Scientist: The target is the TnpV protein from Acetobacterium bakii: MESENHLDEEYQERNFKLLTQTRRGVGMYEELRYNYLKENKQELFSELFFQGKLNEHLAAVEQSARNRLDQIIRCLLVKHPAPDKNAKPLSWAQHMNKMTAAAREIVIQELIYN

The starting antibody Fv is: VH: QVQLVQSGAEVKKPGSSVKVSCKASGGSFSGLVISWVRQAPGQGLEWMGWIIFDYQFENYAQKFQGRVIITADESSNTAYMELNSLKSEDTAVYYCAKLAQRRIGGFFDYEYSGLVIWGQGTMVTVSS VL: DIVLTQTPLSLPVSLGDQASISCRSSQSLLSSNGNTYLHWYLQKPGQSPKLLIYKVSNRLSGVPDRFSGSGSGTDFTLKISRVEAEDLGVYFCSQLSSKGIITFGAGTKLELK

Folding the sequences together gives this model.
Amino acid sequence: MESENHLDEEYQERNFKLLTQTRRGVGMYEELRYNYLKENKQELFSELFFQGKLNEHLAAVEQSARNRLDQIIRCLLVKHPAPDKNAKPLSWAQHMNKMTAAAREIVIQELIYN
Amino acid sequence: QVQLVQSGAEVKKPGSSVKVSCKASGGSFSGLVISWVRQAPGQGLEWMGWIIFDYQFENYAQKFQGRVIITADESSNTAYMELNSLKSEDTAVYYCAKLAQRRIGGFFDYEYSGLVIWGQGTMVTVSS
Amino acid sequence: DIVLTQTPLSLPVSLGDQASISCRSSQSLLSSNGNTYLHWYLQKPGQSPKLLIYKVSNRLSGVPDRFSGSGSGTDFTLKISRVEAEDLGVYFCSQLSSKGIITFGAGTKLELK
């Protein structure tokens, strides 16, 4: 048990360092929140780190941001209906990209930069 | 077990800077937090700051903010403490020390506690 | 910053005496996770400090059981049941805050009468 846990721990530690150093494999909002905290909310970063809650917090923010993004996109589409997807597929795609970009900016201000 | 070896004693003039190194060896260094603590002759212990190697994230005691720079070279497991604008009252022994860590719950989550491993100390003398 | 006040600053003893050192913090050290990050160090002359007790009452491996720590909130005590020559030196209490700030008490010198 102890020797098995040690080997598994070393493997997991190596993988964690790769994720945190390269930031590959993490969600966009997780990466943005991590950088924001390190540069602008150093006391909160330290508190999350020393309580062992940093990874939990970043994961929760990613999930909340994705959920909120979907909500905001739906609201934007009520106010700014997309063109018919079958009749104007390129215009539809451009409209959806525009709505997504607008929603992303709102999510970042509400949930990331605070 | 982890050992911390510091650079040798230094004699400095007022107004200059000193950079003390602290090399960690002898174990796994995941979650490594190195703290710097100084002790003037006949005086108590004074925390200066720490660095989290994995995040390259440092924090300083308010007294030293603006005068101290703590860095780490993760590839060599070496921490550095640079103190600028030296004055005679900066004459002290400078220690590096590792926070004790215990894995909790999930992977890569540590509980930190006391300074469990200390370097041998580096005497810095500031004299005109 | 959290201020730790140690009393007494000097504690003269005879070998075999019981010794008691107090550490009082300017605010509660109880963390929201239920732990208290109050630690005790011994510094013998000419040596680096050594951790004895962490998180109020936990002895580090190799520390004799004549050392015991207790307390909660703002008031903490280190006791040595029978002082030996190797116990002489300066004792510091220290805390690690939830934000990672470290502070030390001024120290208590345990010395022979």

Colleague: Every structure here is predicted, and every effect on binding is computed from those models rather than measured.

Scientist: Numbering sequentially along each chain, what does heavy Y112N in CDR-H3 do?

Colleague: Predicted affinity falls sharply. Heavy Tyr112 rests against target Phe49 and Phe50, whereas the asparagine mutant cannot be placed reliably. A small polar amide probably cannot replace a broad ring against those hydrophobic side chains. Tyrosine stays.

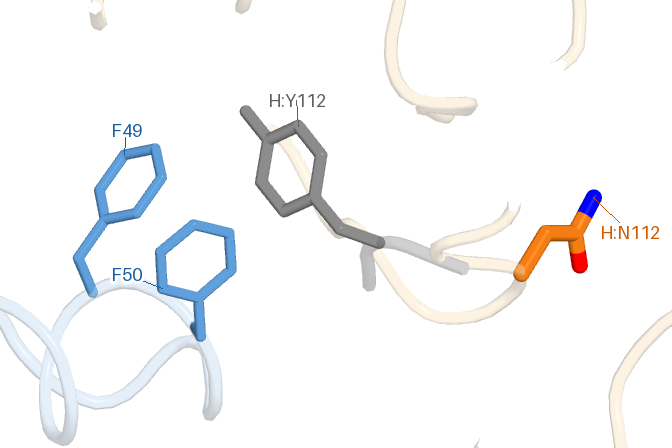
Heavy Y112N is laid onto the earlier pose, with the old side chain gray, the new one orange, and target Phe49 and Phe50 blue. Dashes in these pictures mark polar contacts in a single prediction; some don't hold up in repeat predictions, and the text doesn't count them.

Scientist: And heavy Y110R, in the same loop?

Colleague: It ranks higher and becomes the working design. Heavy Tyr110 hydrogen-bonds to target Glu13, while arginine only brushes target Phe49 and Gly52. The pose shifts, bringing heavy Ile104 and Asp109 against target Gly52, and heavy Phe108 against target Asn15. The gain may come from this rearrangement more than from arginine's own contacts.

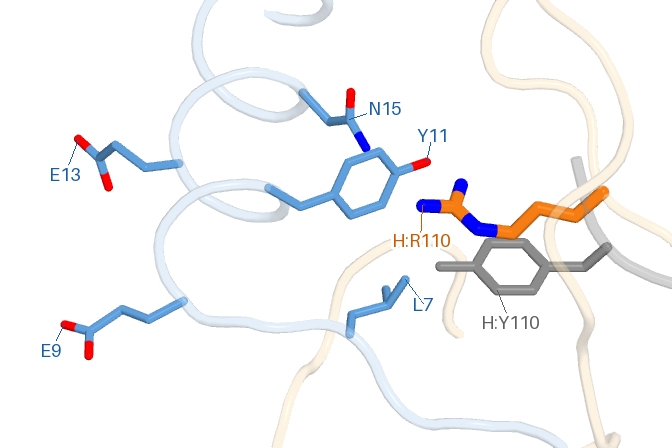
Heavy Y110R is shown with target Leu7, Glu9, Tyr11, Glu13 and Asn15.

Scientist: What about light L96T, in CDR-L3?

Colleague: It scores far below the working design. Light Leu96 lies against target Phe50, but threonine makes no lasting contact. The binder moves, and heavy Asp109 loses its hydrogen bond to the backbone of target Glu56. Threonine seems too short and polar to help cover that phenylalanine.

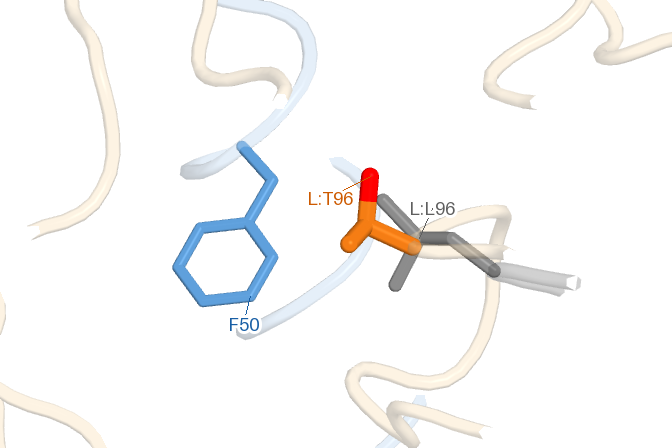
Light L96T is shown with target Phe50.

Scientist: How does heavy R103H, in CDR-H3, fare?

Colleague: It is predicted to be neutral, so arginine stays. Heavy Arg103 leans on target Tyr11, while histidine just grazes target Phe16. In the altered pose, heavy Ser30 gains a hydrogen bond to target Glu13 and heavy Phe108 leaves target Asn15. These changes may offset one another.

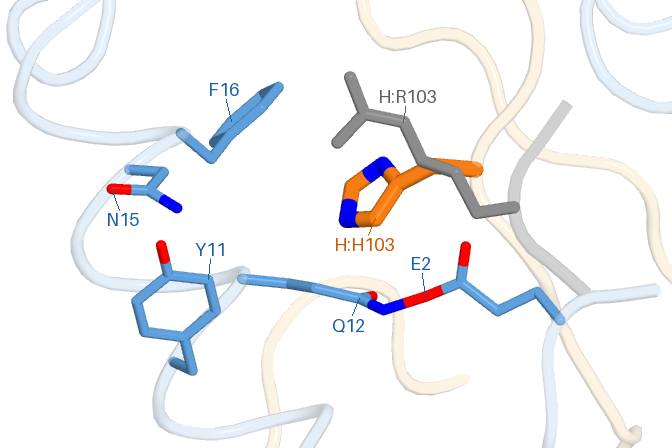
Heavy R103H appears with target Tyr11, Gln12, Asn15 and Phe16.

Scientist: What happens with heavy F57I, in CDR-H2?

Colleague: It comes out far behind in the prediction. Heavy Phe57 spans target Lys38, Gln42 and Phe45, and isoleucine loses the glutamine contact. A flat ring probably covers this helical surface better than a branched chain does. The shifted pose adds a salt bridge between heavy Arg110 and target Glu13, without rescuing the mutant.

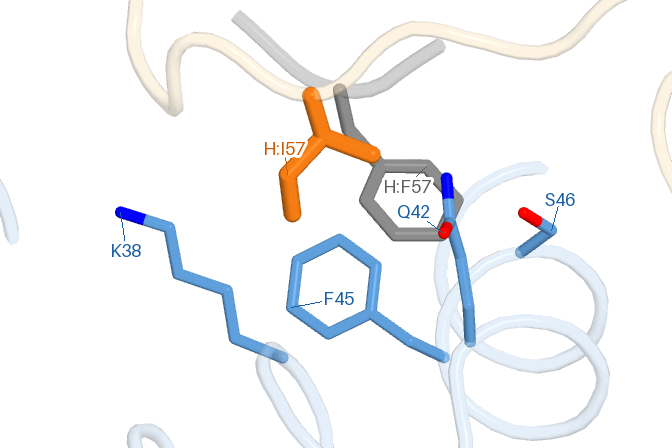
Heavy F57I is shown beside target Lys38, Gln42, Phe45 and Ser46.

Scientist: And heavy F57Y + D109E, across CDR-H2 and CDR-H3?

Colleague: The pair ranks lower. Tyrosine keeps the ring's contacts and adds a hydrogen bond to the backbone of target Gln42. Glutamate, like heavy Asp109, sits against target Gly52, Lys53 and Asn55 and hydrogen-bonds to the backbone of target Leu54, Asn55 and Glu56. Heavy Ile104 leaves target Gly52, but the contacts otherwise do little to explain the drop, and neither swap can be singled out.

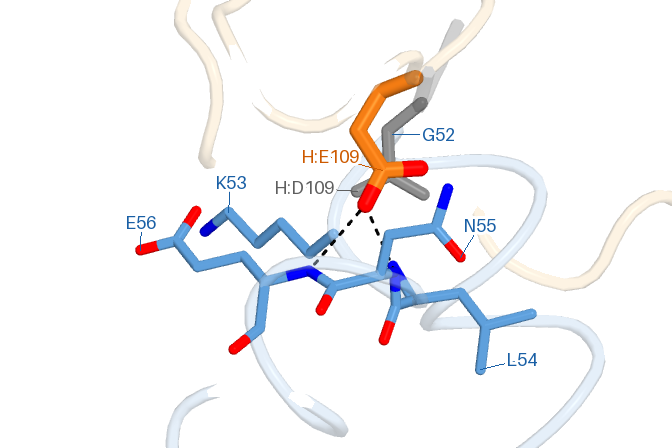
Heavy D109E is shown with target Gly52 through Glu56.

Scientist: What does heavy D109Q + R110Y give?

Colleague: Predicted affinity falls. Glutamine loses aspartate's hydrogen bonds and merely skims target Asn55, while the restored tyrosine finds no stable partner in the shifted pose. A carboxylate probably suits the backbone at the start of this target helix better than a neutral amide. However, the mutant also undoes the earlier favorable swap, so either change could contribute.

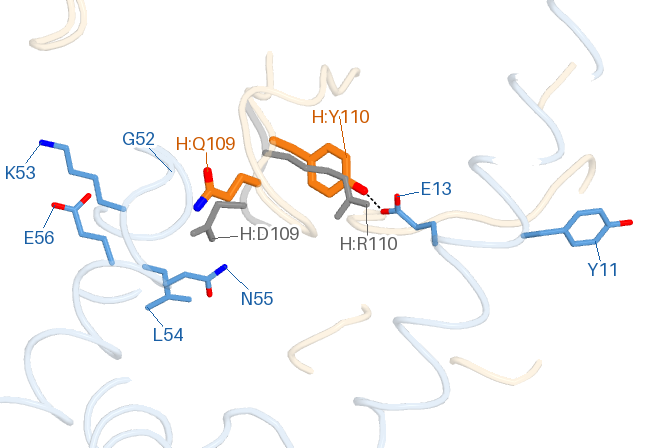
Heavy D109Q + R110Y appears with target Tyr11, Glu13 and Gly52 through Glu56.

Scientist: How about heavy D109N + Y112N?

Colleague: It is predicted to be strongly deleterious. No dependable pose emerges, so the new contacts are unknown. Heavy Y112N alone does similar damage in the starting design, so losing the ring against target Phe49 and Phe50 could suffice. That tells us little about heavy Asn109.

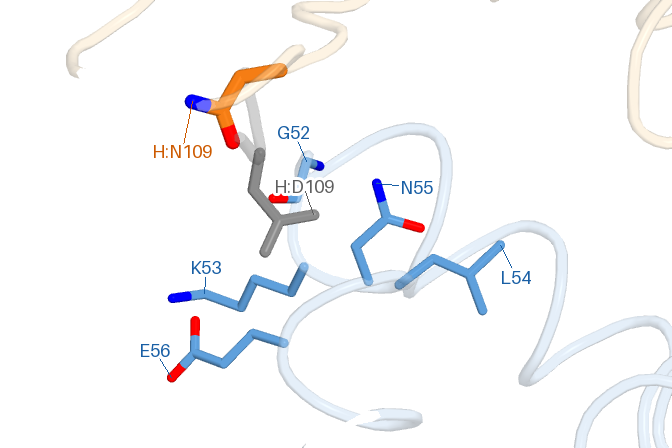
Heavy D109N is shown with target Gly52 through Glu56.

Scientist: And heavy Y55W + Y112I, in CDR-H2 and CDR-H3?

Colleague: This ranks far lower, and its placement is uncertain. Heavy Tyr55 normally nestles among target Tyr34, Phe45, Phe49 and Leu54, with its backbone hydrogen-bonded to target Lys38. Tryptophan might crowd that site, and isoleucine might poorly replace the ring at heavy 112, but their effects cannot be separated.

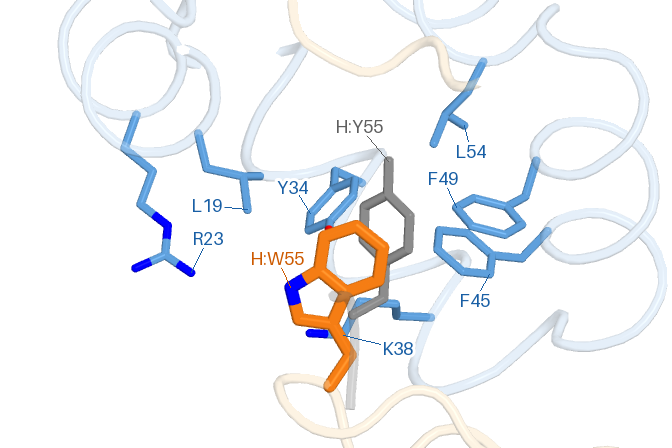
Heavy Y55W appears with target Tyr34, Lys38, Phe45, Phe49 and Leu54.

Scientist: What comes of heavy G106S + F108G, both in CDR-H3?

Colleague: Predicted affinity rises, and both swaps join the working design. Heavy 106 has no persistent target contact before or after. Heavy Phe108 touches target Asn15, whereas the glycine's backbone hydrogen-bonds to target Asn55. As the pose changes, heavy Val2 meets target Glu10, heavy Ala100 meets target Leu7, and heavy Lys98 forms a salt bridge with target Asp8. Trading a bulky ring for flexible glycine may let the loop settle differently, though serine could also help shape it.

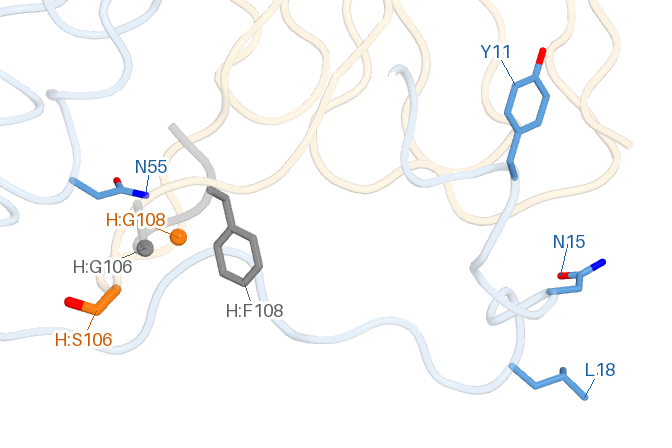
Heavy G106S + F108G is shown with target Tyr11, Asn15, Leu18 and Asn55.

Scientist: What about heavy W50E + D109L, in CDR-H2 and CDR-H3?

Colleague: It scores far below the new working design. Glutamate still touches target Phe50, as heavy Trp50 does, but puts a charge against a hydrophobic ring. Leucine cannot make aspartate's side-chain hydrogen bonds and only grazes target Gly52. The recently gained contacts with target Leu7, Asp8 and Glu10 disappear, and new ones with target Ser46 and Phe50 do not compensate. Either mismatch could be costly.

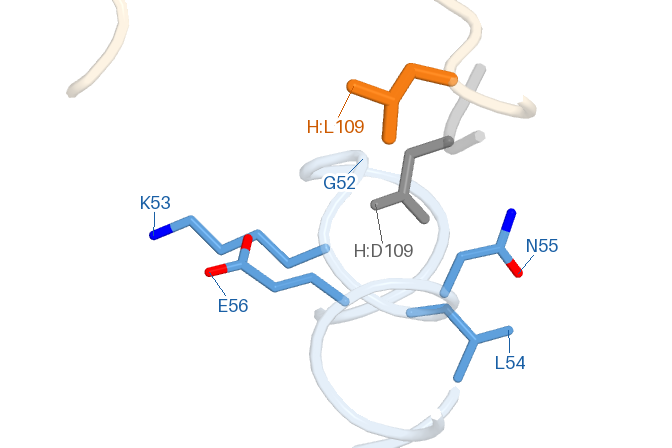
Heavy D109L appears beside target Gly52 through Glu56.

Scientist: How does heavy S28T, in CDR-H1, compare?

Colleague: It ranks about level and is not kept. Serine lightly touches target Phe16, and threonine makes equally faint contact with target Glu10 through Glu13. An extra methyl group seems to matter little at this edge of the interface.

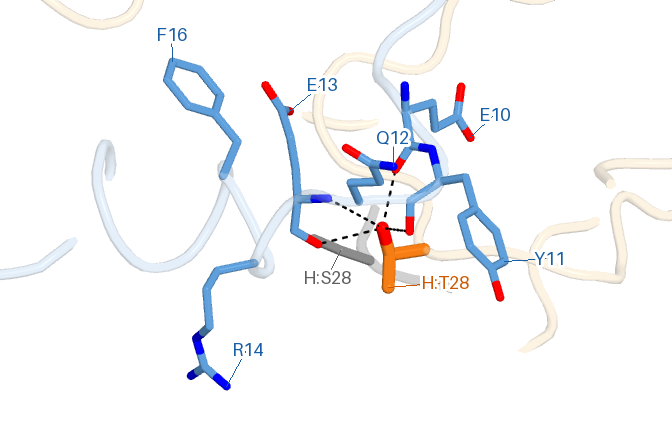
Heavy S28T is shown with target Glu10 through Arg14 and Phe16.

Scientist: And heavy I117L + light Y54N, in CDR-H3 and the light framework?

Colleague: Predicted affinity hardly moves, so neither is adopted. Heavy 117 loses a glancing contact with target Asp8, and light 54 no longer rests on target Leu7. Heavy Val2, Lys98 and Ala100 also lose their contacts with target Glu10, Asp8 and Leu7. This suggests that the target's N-terminal stretch contributes less than its contacts imply.

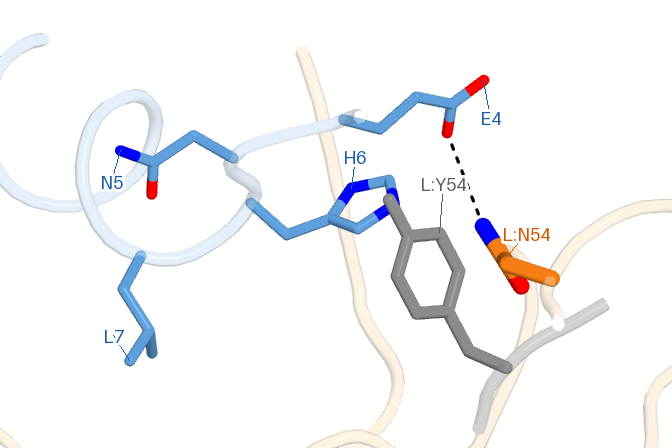
Light Y54N appears with target Glu4, Asn5, His6 and Leu7.

Scientist: What does heavy S28T + Y112F do?

Colleague: It comes out even in the prediction, leaving the working design unchanged. Threonine has no steady partner, while phenylalanine keeps tyrosine's contacts with target Phe49 and Phe50. The pose loses some N-terminal target contacts and gains others at target Phe49 and Gln51. Set beside the asparagine mutant, this suggests that the ring at heavy 112 matters and its hydroxyl is dispensable.

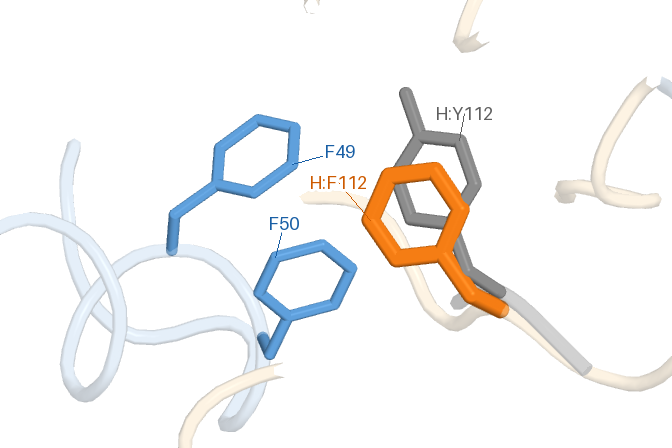
Heavy Y112F is shown with target Phe49 and Phe50, the old binder laid onto the new pose.

Scientist: And heavy R110Y by itself?

Colleague: The reversal is predicted to be neutral, and arginine remains. Both side chains only brush target Phe49 and Gly52, and the N-terminal target contacts of heavy Val2, Lys98 and Ala100 again drop away without clear cost. Arginine's earlier advantage apparently depends on the surrounding loop, which now carries heavy Ser106 and Gly108.

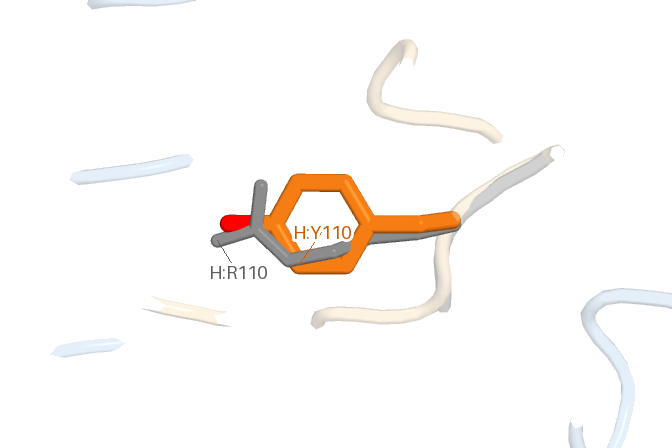
Heavy R110Y is shown with the old binder laid onto the new pose and no target residue near enough to draw.

Scientist: How about heavy V33T + F57S, in CDR-H1 and CDR-H2?

Colleague: That mutant ranks lower. Threonine loses valine's contact with target Phe49, and serine scarcely reaches target Lys38 and Phe45, which the ring covers. Heavy Leu99 also leaves target Phe50. Reduced hydrophobic packing probably outweighs a new hydrogen bond from heavy Ser28 to the backbone of target Tyr11, though each swap's share is unknown.

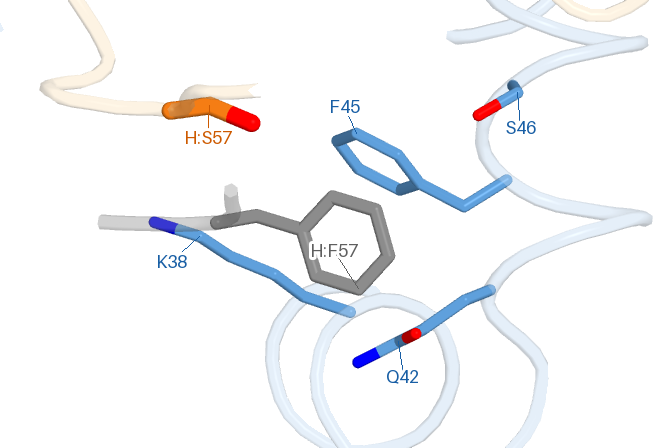
Heavy F57S appears with target Lys38, Gln42, Phe45 and Ser46.

Scientist: What happens with heavy L99W + D109E, in CDR-H3?

Colleague: It comes out behind in the prediction. Tryptophan retains leucine's contact with target Phe50. Glutamate loses the hydrogen bond to the backbone of target Leu54 and approaches the like charge of target Glu56, while the shifted pose sheds N-terminal target contacts. Both mutants carrying heavy Glu109 rank lower, hinting that the shorter aspartate fits better, but neither isolates that swap.

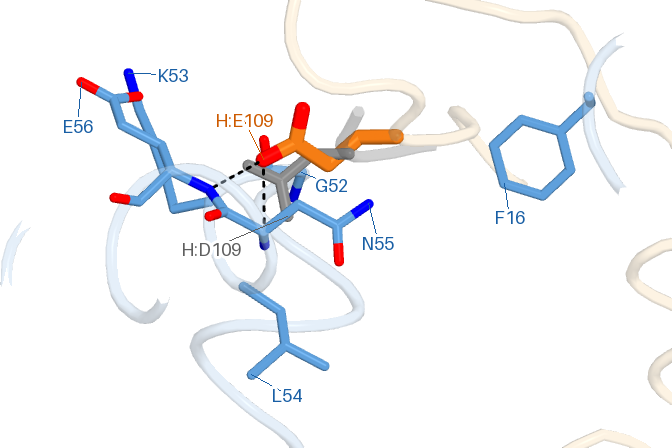
Heavy D109E is shown with target Phe16 and Gly52 through Glu56.

Scientist: Which design is best overall?

Colleague: The one carrying heavy G106S + F108G + Y110R ranks far above the start, with moderate confidence in its predicted interface. Its sequence is: VH: QVQLVQSGAEVKKPGSSVKVSCKASGGSFSGLVISWVRQAPGQGLEWMGWIIFDYQFENYAQKFQGRVIITADESSNTAYMELNSLKSEDTAVYYCAKLAQRRIGSFGDREYSGLVIWGQGTMVTVSS VL: DIVLTQTPLSLPVSLGDQASISCRSSQSLLSSNGNTYLHWYLQKPGQSPKLLIYKVSNRLSGVPDRFSGSGSGTDFTLKISRVEAEDLGVYFCSQLSSKGIITFGAGTKLELK

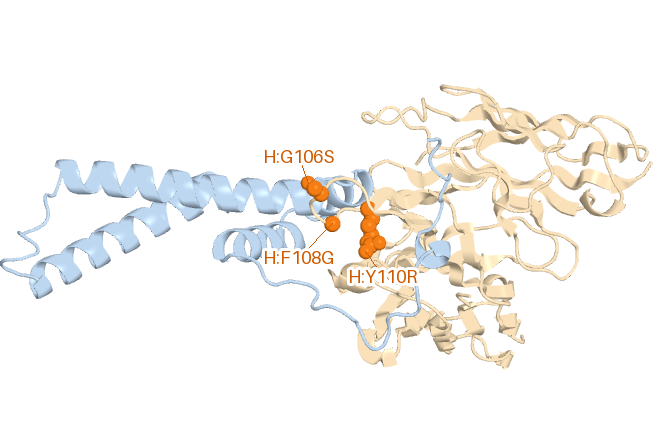
The whole final complex shows the target in pale blue, the binder in pale orange, and side chains that differ from the start as orange spheres.

Scientist: So what does this target want from a binder?

Colleague: The predictions favor hydrophobic cover over target Phe45, Phe49 and Phe50. The clearest evidence supports an aromatic ring at heavy 112, either tyrosine or phenylalanine, along with phenylalanine at heavy 57 and leucine at light 96. Heavy Val33, Trp50, Tyr55 and Leu99 add to that cover, though they are tested only in combinations.

The models also favor heavy Asp109, whose short carboxylate meets the backbone of target Leu54 through Glu56, again on evidence from paired swaps. Around it, they prefer heavy Ser106 and Gly108 together, and in that loop either arginine or tyrosine serves at heavy 110. Heavy 28, heavy 103 and the contacts with the target's N-terminal stretch look more forgiving.

The predictions argue against removing the central rings, putting small polar or charged side chains against the target's phenylalanines, or expecting an extra hydrogen bond or salt bridge to make up for lost packing.